# Changing a minibinder against phosphopentomutase

The target, phosphopentomutase: MTDYILLLRGINVGGHHKVSMAILKSQLEEASFEAVSSYINSGNLLFSSDLLEKEIITRIKSIFENDYDFPIPFLLLNKADYQEEFSQLPDWWSKDHFRKNVLFFLPTTEKEMIDQFMNQLDLKTGEVLYRGQFALYWTIDKEENYAKSYYHSQLAKQKLYKEVSIRNGKTSLYLATT

The starting binder: MLSPEDEALVRELAQDIIDAYGDEDIDEEDFDNSFMEAYYYLRQEYGFKDYVAVFKFAIEYYREVQRERQ

Predicted complex (target, then binder):
Amino acid sequence: MTDYILLLRGINVGGHHKVSMAILKSQLEEASFEAVSSYINSGNLLFSSDLLEKEIITRIKSIFENDYDFPIPFLLLNKADYQEEFSQLPDWWSKDHFRKNVLFFLPTTEKEMIDQFMNQLDLKTGEVLYRGQFALYWTIDKEENYAKSYYHSQLAKQKLYKEVSIRNGKTSLYLATT
Amino acid sequence: MLSPEDEALVRELAQDIIDAYGDEDIDEEDFDNSFMEAYYYLRQEYGFKDYVAVFKFAIEYYREVQRERQ
Repeated sequence: MTDYILLLRGINVGGHHKVSMAILKSQLEEASFEAVSSYINSGNLLFSSDLLEKEIITRIKSIFENDYDFPIPFLLLNKADYQEEFSQLPDWWSKDHFRKNVLFFLPTTEKEMIDQFMNQLDLKTGEVLYRGQFALYWTIDKEENYAKSYYHSQLAKQKLYKEVSIRNGKTSLYLATT
Repeated sequence: MLSPEDEALVRELAQDIIDAYGDEDIDEEDFDNSFMEAYYYLRQEYGFKDYVAVFKFAIEYYREVQRERQ
């Protein structure tokens, strides 16, 4: 029995791509996933399964293809692997920051795209970023630095932006500790 | 400074995001990330020119709504 984290991207945006967490939870339960729970409507689901990971992904793709008429990009994390990475984050991550965000890589995210993004980064005053195996971990120290930050001003223009699913510090901690 | 038309549009978009979360216990950072996604996903429809002013107005609107919901 393995614990998984399912993160969706691009749902419930501006009145489009509506996905009910209650309905999705039921759909996952009907697909025989165990201990299904959800956390807020940005698409964070936790469950357990004995299935091979490839079979889990196949079942989730089937739900999204059969029951929704729009694409739903998603990523699946082994919870223990994510917890290990989270526990090894640099000390500065746990400090009090104005904003903290985790940019989780989608399955389609190529290493070369991440390398290019990292090589072209122009982090601004108070802005720090760490590259993990499953995500980029970003912080900005103060509100006055946020408006000019690379994250705020440039991130959404980058190719990588379409290849990540973003969660804040509170949600990323919840996923690591629940 | 946003035009009155832009202010109304930003308020509407911000309210749509707040309503989508409903009664969930989200914070200002959750709202900001959702607004960023909506802005860049839908930006061609909105045509906003003053990026900093748009986000500043949206966050101030969110804060006002949250104070009224206490």

Every structure and binding outcome here comes from computation, not measurement.

## E28L+D32T

The starting binder is our first reference. Its E28 and D32 both form salt bridges with target R99, and D32 also hydrogen-bonds to target Y146. By the model's reckoning, this mutant is a weaker binder than the reference.

It cannot be placed reliably on the target, so its contacts are unknown. Losing the negative charges beside the arginine is a likely cause.

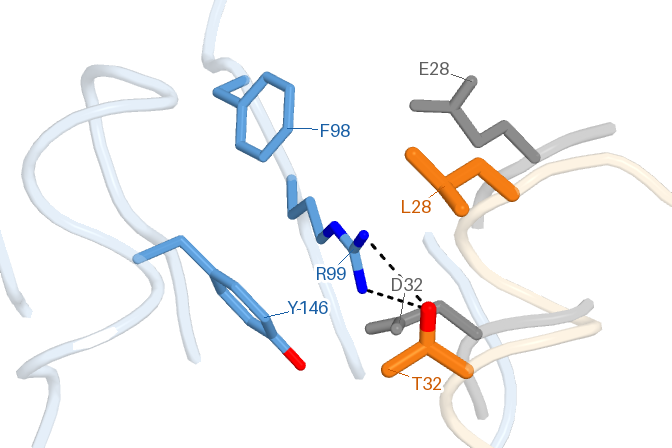
E28L and D32T near target F98, R99 and Y146, with old side chains gray, new ones orange and target residues blue. Throughout, dashed lines are the polar contacts of just the one model drawn; the text follows the consensus of the predictions, so the two can differ.

## D30S+M36H

Binder D30 hydrogen-bonds to target N168, while M36 rests against target Y151. When you put D30S+M36H into the binder, predicted affinity falls.

The binding mode is again uncertain. Serine lacks aspartate's charge and histidine is more polar than methionine, so either change could be responsible.

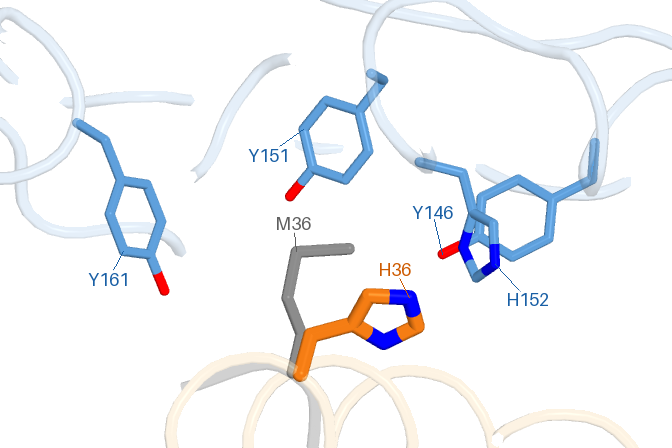
M36H laid onto the reference's pose, near target Y146, Y151, H152 and Y161.

## Y41D+R63K

Binder Y41 lies against target H17, and R63 pairs with target E143. There is reason to expect that these changes make binding neither stronger nor weaker, so the reference stays.

D41 forms salt bridges with target R9 and K162, whereas K63 finds no lasting partner. The gains and losses may cancel.

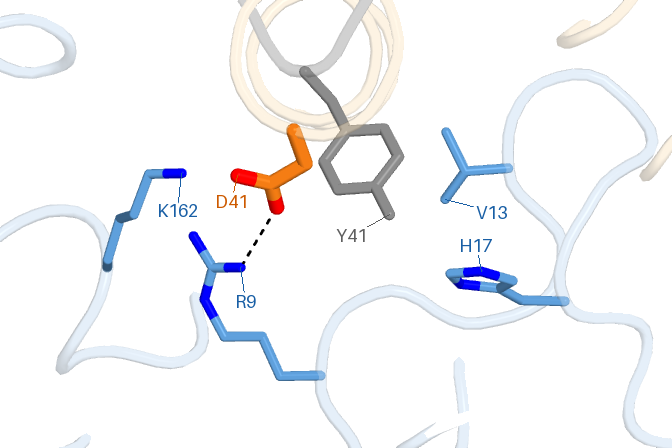
Y41D with target R9, V13, H17 and K162.

## R63K

Here only the arginine that pairs with target E143 changes. At a glance, R63K seems binding-neutral in the model, and it is not kept.

This time lysine preserves the salt bridge, suggesting that either positive side chain can serve.

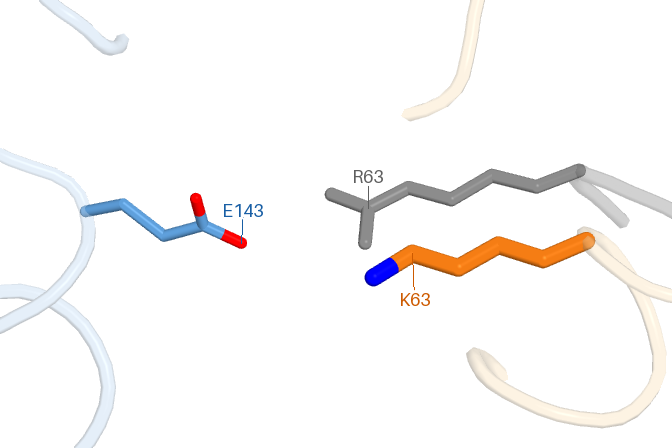
R63K with target E143.

## E29Y+R63Q

Binder E29 touches target R99 and N168 and hydrogen-bonds to the K100 backbone, while binder R63 bridges to target E143. The mutant is predicted to engage the target less strongly than the reference does.

No trustworthy arrangement emerges. Each change removes a charge next to an opposite one on the target, which plausibly costs attraction.

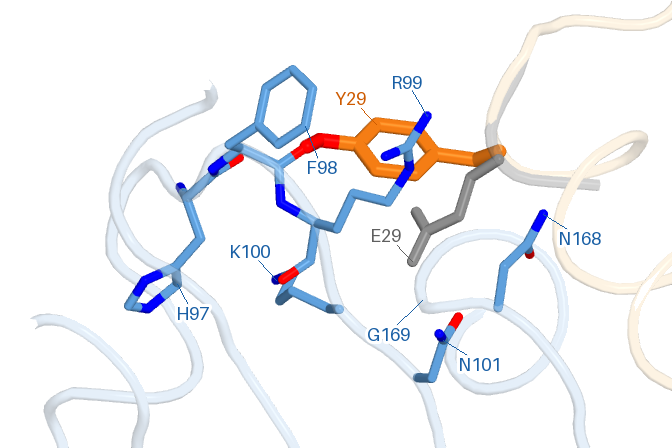
E29Y with target R99, K100, N101 and N168.

## Y41M+F55L

Binder Y41 and F55 lean on target H17 and H152, respectively. Replacing both rings yields a binder expected to grip about as firmly as the reference, which stays.

M41 touches target V13 and H17, and L55 still meets target H152. Neither contact appears to require an aromatic side chain.

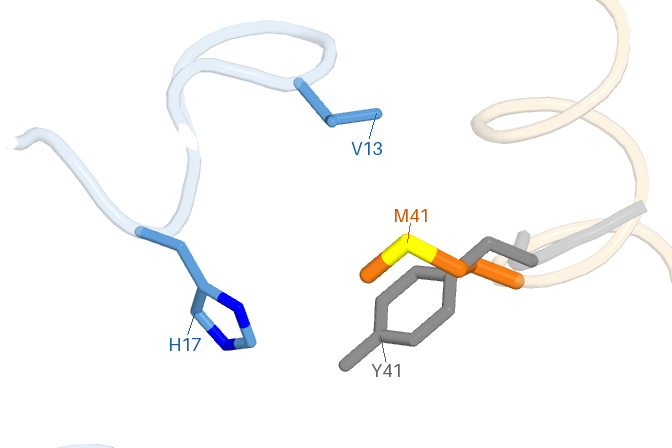
Y41M with target V13 and H17.

## E24Q+K56D

E24, in a binder loop, sits against target I40 and N41 and hydrogen-bonds to the latter's backbone. K56, in helix 3, has no regular partner. By the model's reckoning, this mutant is a far stronger binder, and it becomes the reference.

Q24 keeps the same contacts without the charge, and D56 hydrogen-bonds to target H152. Binder D25 also gains a salt bridge with target K170. Reversing the charge at 56 may suit this largely basic site, but neither change is tested alone. Other contacts shift too, so some residues now have different partners.

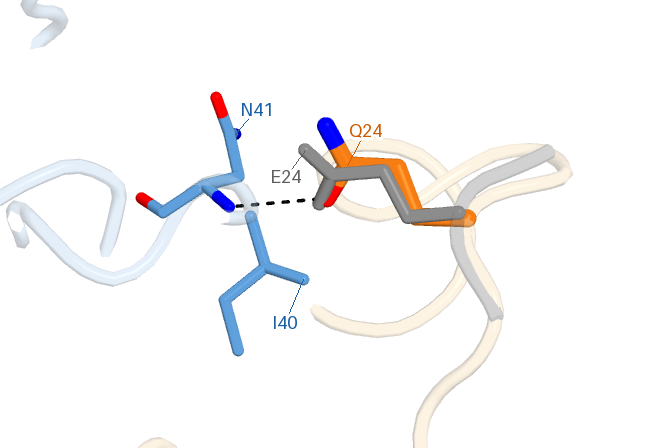
E24Q with target I40 and N41.

## A38I+Y51H

Binder A38 touches target V13. Y51 lies against target A156 and K157 and hydrogen-bonds to the backbone of S153 and Q154. When you make both changes, predicted affinity falls sharply.

I38 still touches V13, while H51 loses the bond to Q154. The bridge from binder D25 to target K170 also disappears. Added bulk at 38, shorter reach at 51, or both may shift the binder.

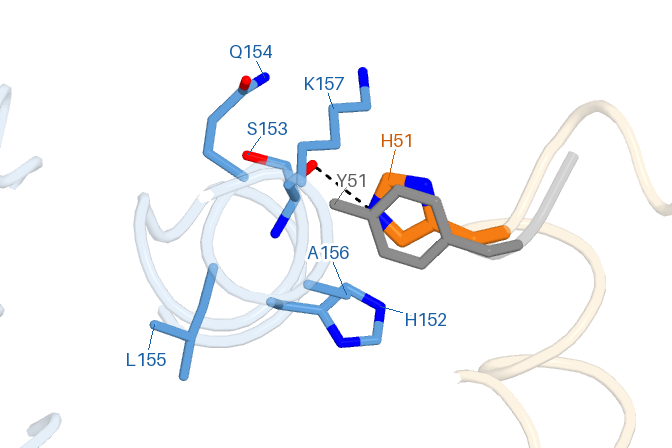
Y51H with target S153, Q154, A156 and K157.

## Q24K+R63F

Binder Q24 contacts target I40 and N41, and R63 pairs with target E143 while sitting near the like-charged target R99. There is reason to expect much weaker binding from this mutant.

The model settles on no dependable complex. Lysine may be unwelcome near a basic surface, and phenylalanine cannot form a salt bridge, but their effects cannot be separated.

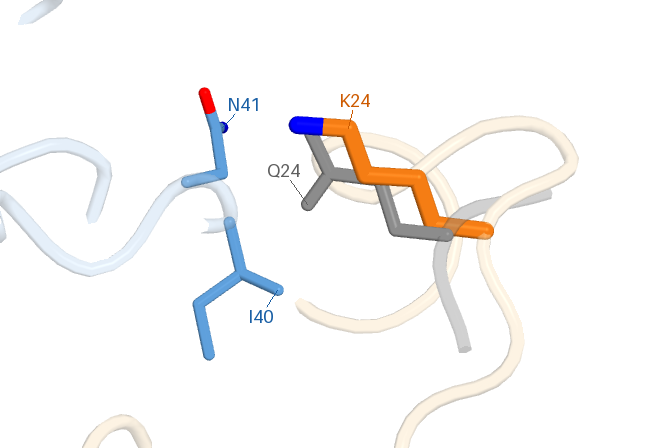
Q24K laid onto the reference's pose, near target I40 and N41.

## A38H

Only the small helix 2 residue beside target V13 changes. A quick look at the prediction suggests that A38H hurts binding.

H38 reaches target G10 as well as V13, but neighbouring binder E37 stops packing against G10. As may be true of isoleucine, the larger side chain probably disturbs a close fit.

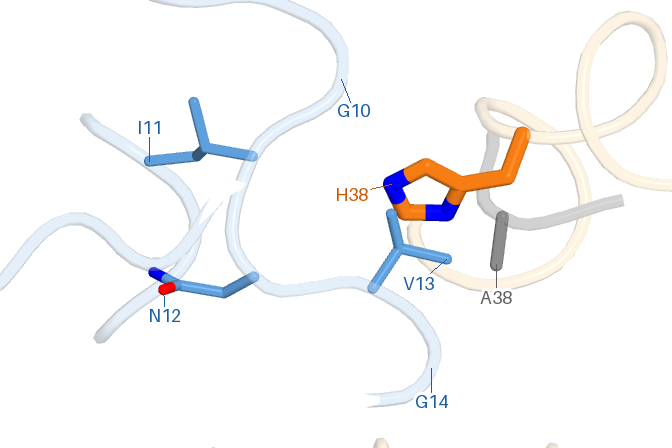
A38H with the target loop from G10 to G14.

## Y40F+Y41N

Binder Y40 rests on target Y161, and Y41 on target G10. The mutant is modelled as engaging the target less strongly than the reference.

F40 keeps Y161 and adds target A156, but the binder's new N41 only grazes target G10, V13 and H17. Lost packing at 41 is a possible cause. The similarly short aspartate may have compensated earlier with salt bridges.

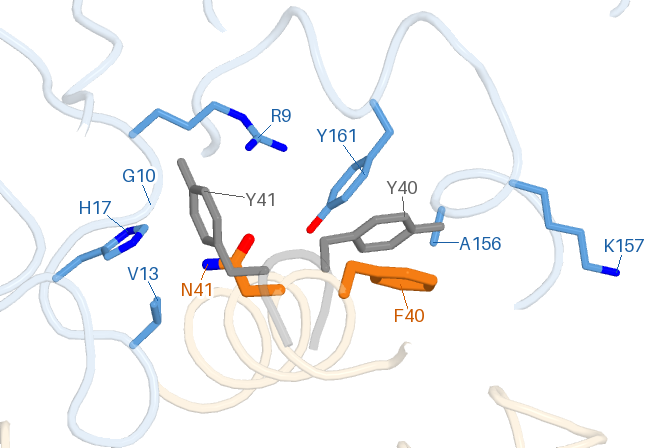
Y40F and Y41N with target G10, V13, H17, A156 and Y161.

## M36Q+R63P

Binder M36 nestles against target A156 and Y161, and R63 bridges to target E143. These changes yield a binder predicted to grip far less firmly.

Q36 offers only a hydrogen bond from its backbone to Y161, and P63 makes no persistent contact. Lost hydrophobic packing may matter, as may proline's tendency to disrupt a helix.

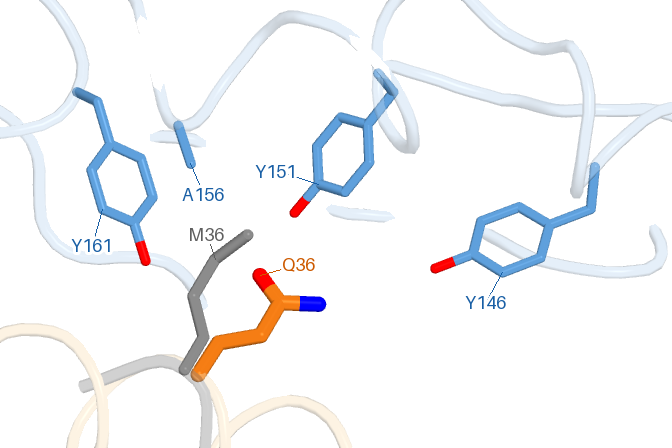
M36Q with target Y146, Y151, A156 and Y161.

## E37N

Binder E37 touches target G10 and hydrogen-bonds to its backbone. By the model's reckoning, E37N is a stronger binder, and it joins E24Q+K56D in the new reference.

N37 instead packs against target I166 and bonds to that backbone. Binder D27 and D30 gain salt bridges with target K170. A shorter, neutral amide may let helix 2 seat better.

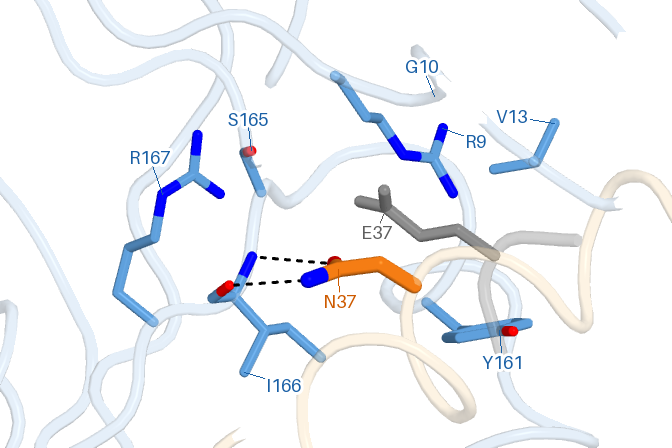
E37N with target R9, G10, S165, I166 and R167.

## Y39F+E45D

Binder Y39 lies against target A156 and Y161, while E45 only brushes target H16. When you put in Y39F+E45D, computed affinity drops steeply.

F39 keeps A156 but loses Y161, as does binder R43, and D45 has no stable partner. The tyrosine hydroxyl may help position this patch, or aspartate may weaken the helix. The contacts alone do not explain so large a drop.

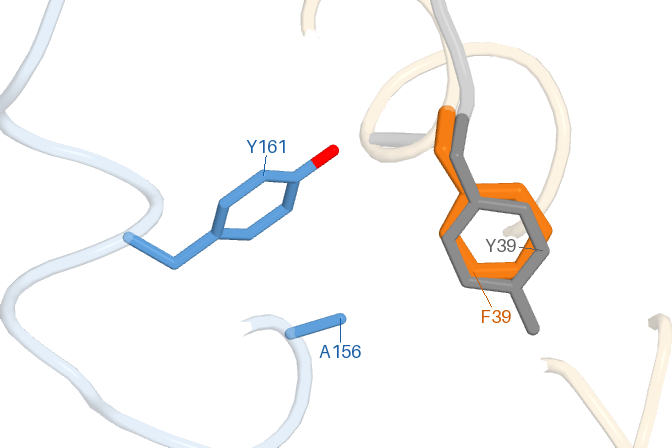
Y39F with target A156 and Y161.

## M36Y

Binder M36 now touches target Y151 and Y161, with its backbone bonded to the latter. There is reason to expect that M36Y makes binding weaker.

Y36 keeps those contacts, adds target L155 and I166, and hydrogen-bonds to the target backbone at Y151 and A156. These gains do not explain the result. Perhaps flexible methionine fits with less strain than a rigid ring.

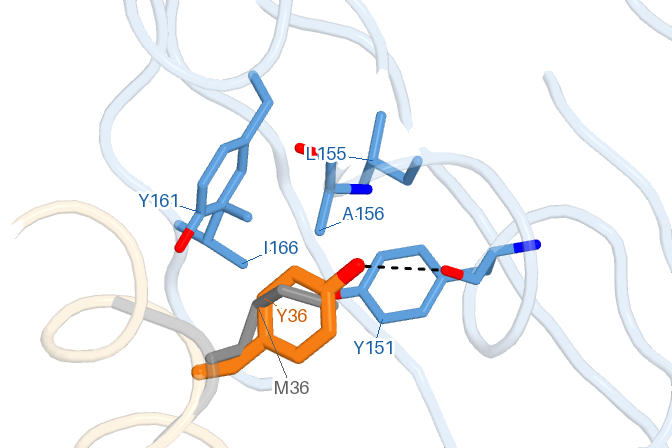
M36Y with target Y151, L155, A156, Y161 and I166.

## E29D+F55E

Binder E29 touches target R99 and N168 and bonds to the G169 backbone, while binder F55 rests on target H152. The mutant is predicted to engage the target more strongly, and it becomes the reference.

D29 and E55 both form salt bridges with R99, and E55 also hydrogen-bonds to target Y146 and H152. Better charge pairing around the arginine is the likely reason, though neither change can claim the credit alone.

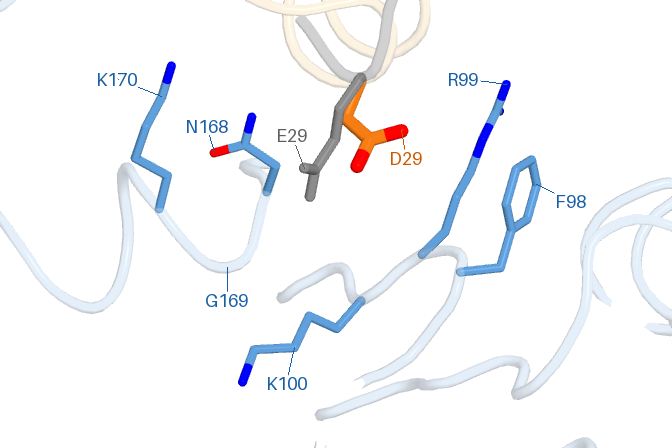
E29D with target R99, K100, N168 and G169.

## What this target wants from a binder

The best design carries E24Q+E29D+E37N+F55E+K56D. Its interface is confidently modelled, and it is predicted to bind far better than the start.

Its sequence: MLSPEDEALVRELAQDIIDAYGDQDIDEDDFDNSFMNAYYYLRQEYGFKDYVAVEDFAIEYYREVQRERQ

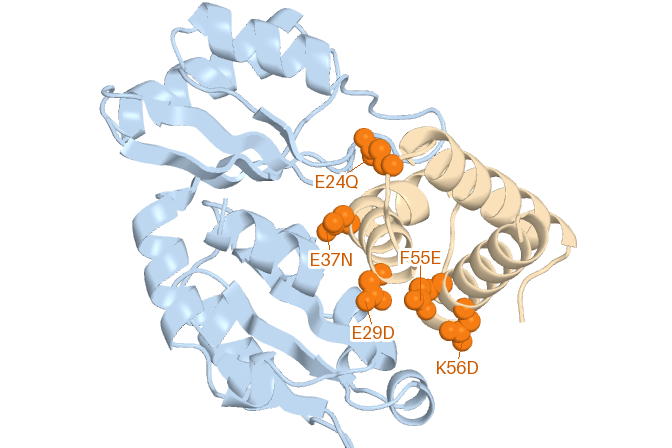
The final complex, with the target pale blue, the binder pale orange and side chains that differ from the start as orange spheres.

The predictions favor acidic side chains facing the target's basic ones: binder E28, D29, D32 and E55 around target R99, and binder D27 and D30 beside target K170. Binder D56 bonds to target H152, and either arginine or lysine at 63 suits target E143. Neutral amides at binder 24 and 37 bond to the target backbone at N41 and I166.

Against target A156 and Y161, they favor a flexible hydrophobic methionine at binder 36, supported by tyrosines at 39, 40 and 51. Beside target V13, binder 38 does best as a small alanine. Position 41 appears more tolerant, provided it can pack or pair charges.

The predictions argue against bulk at binder 38 and tyrosine at 36. Less certainly, since these changes come in pairs, they disfavor stripping acids from the start of helix 2, polar residues at 36, lysine at 24, uncharged replacements at 63, and Y39F+E45D.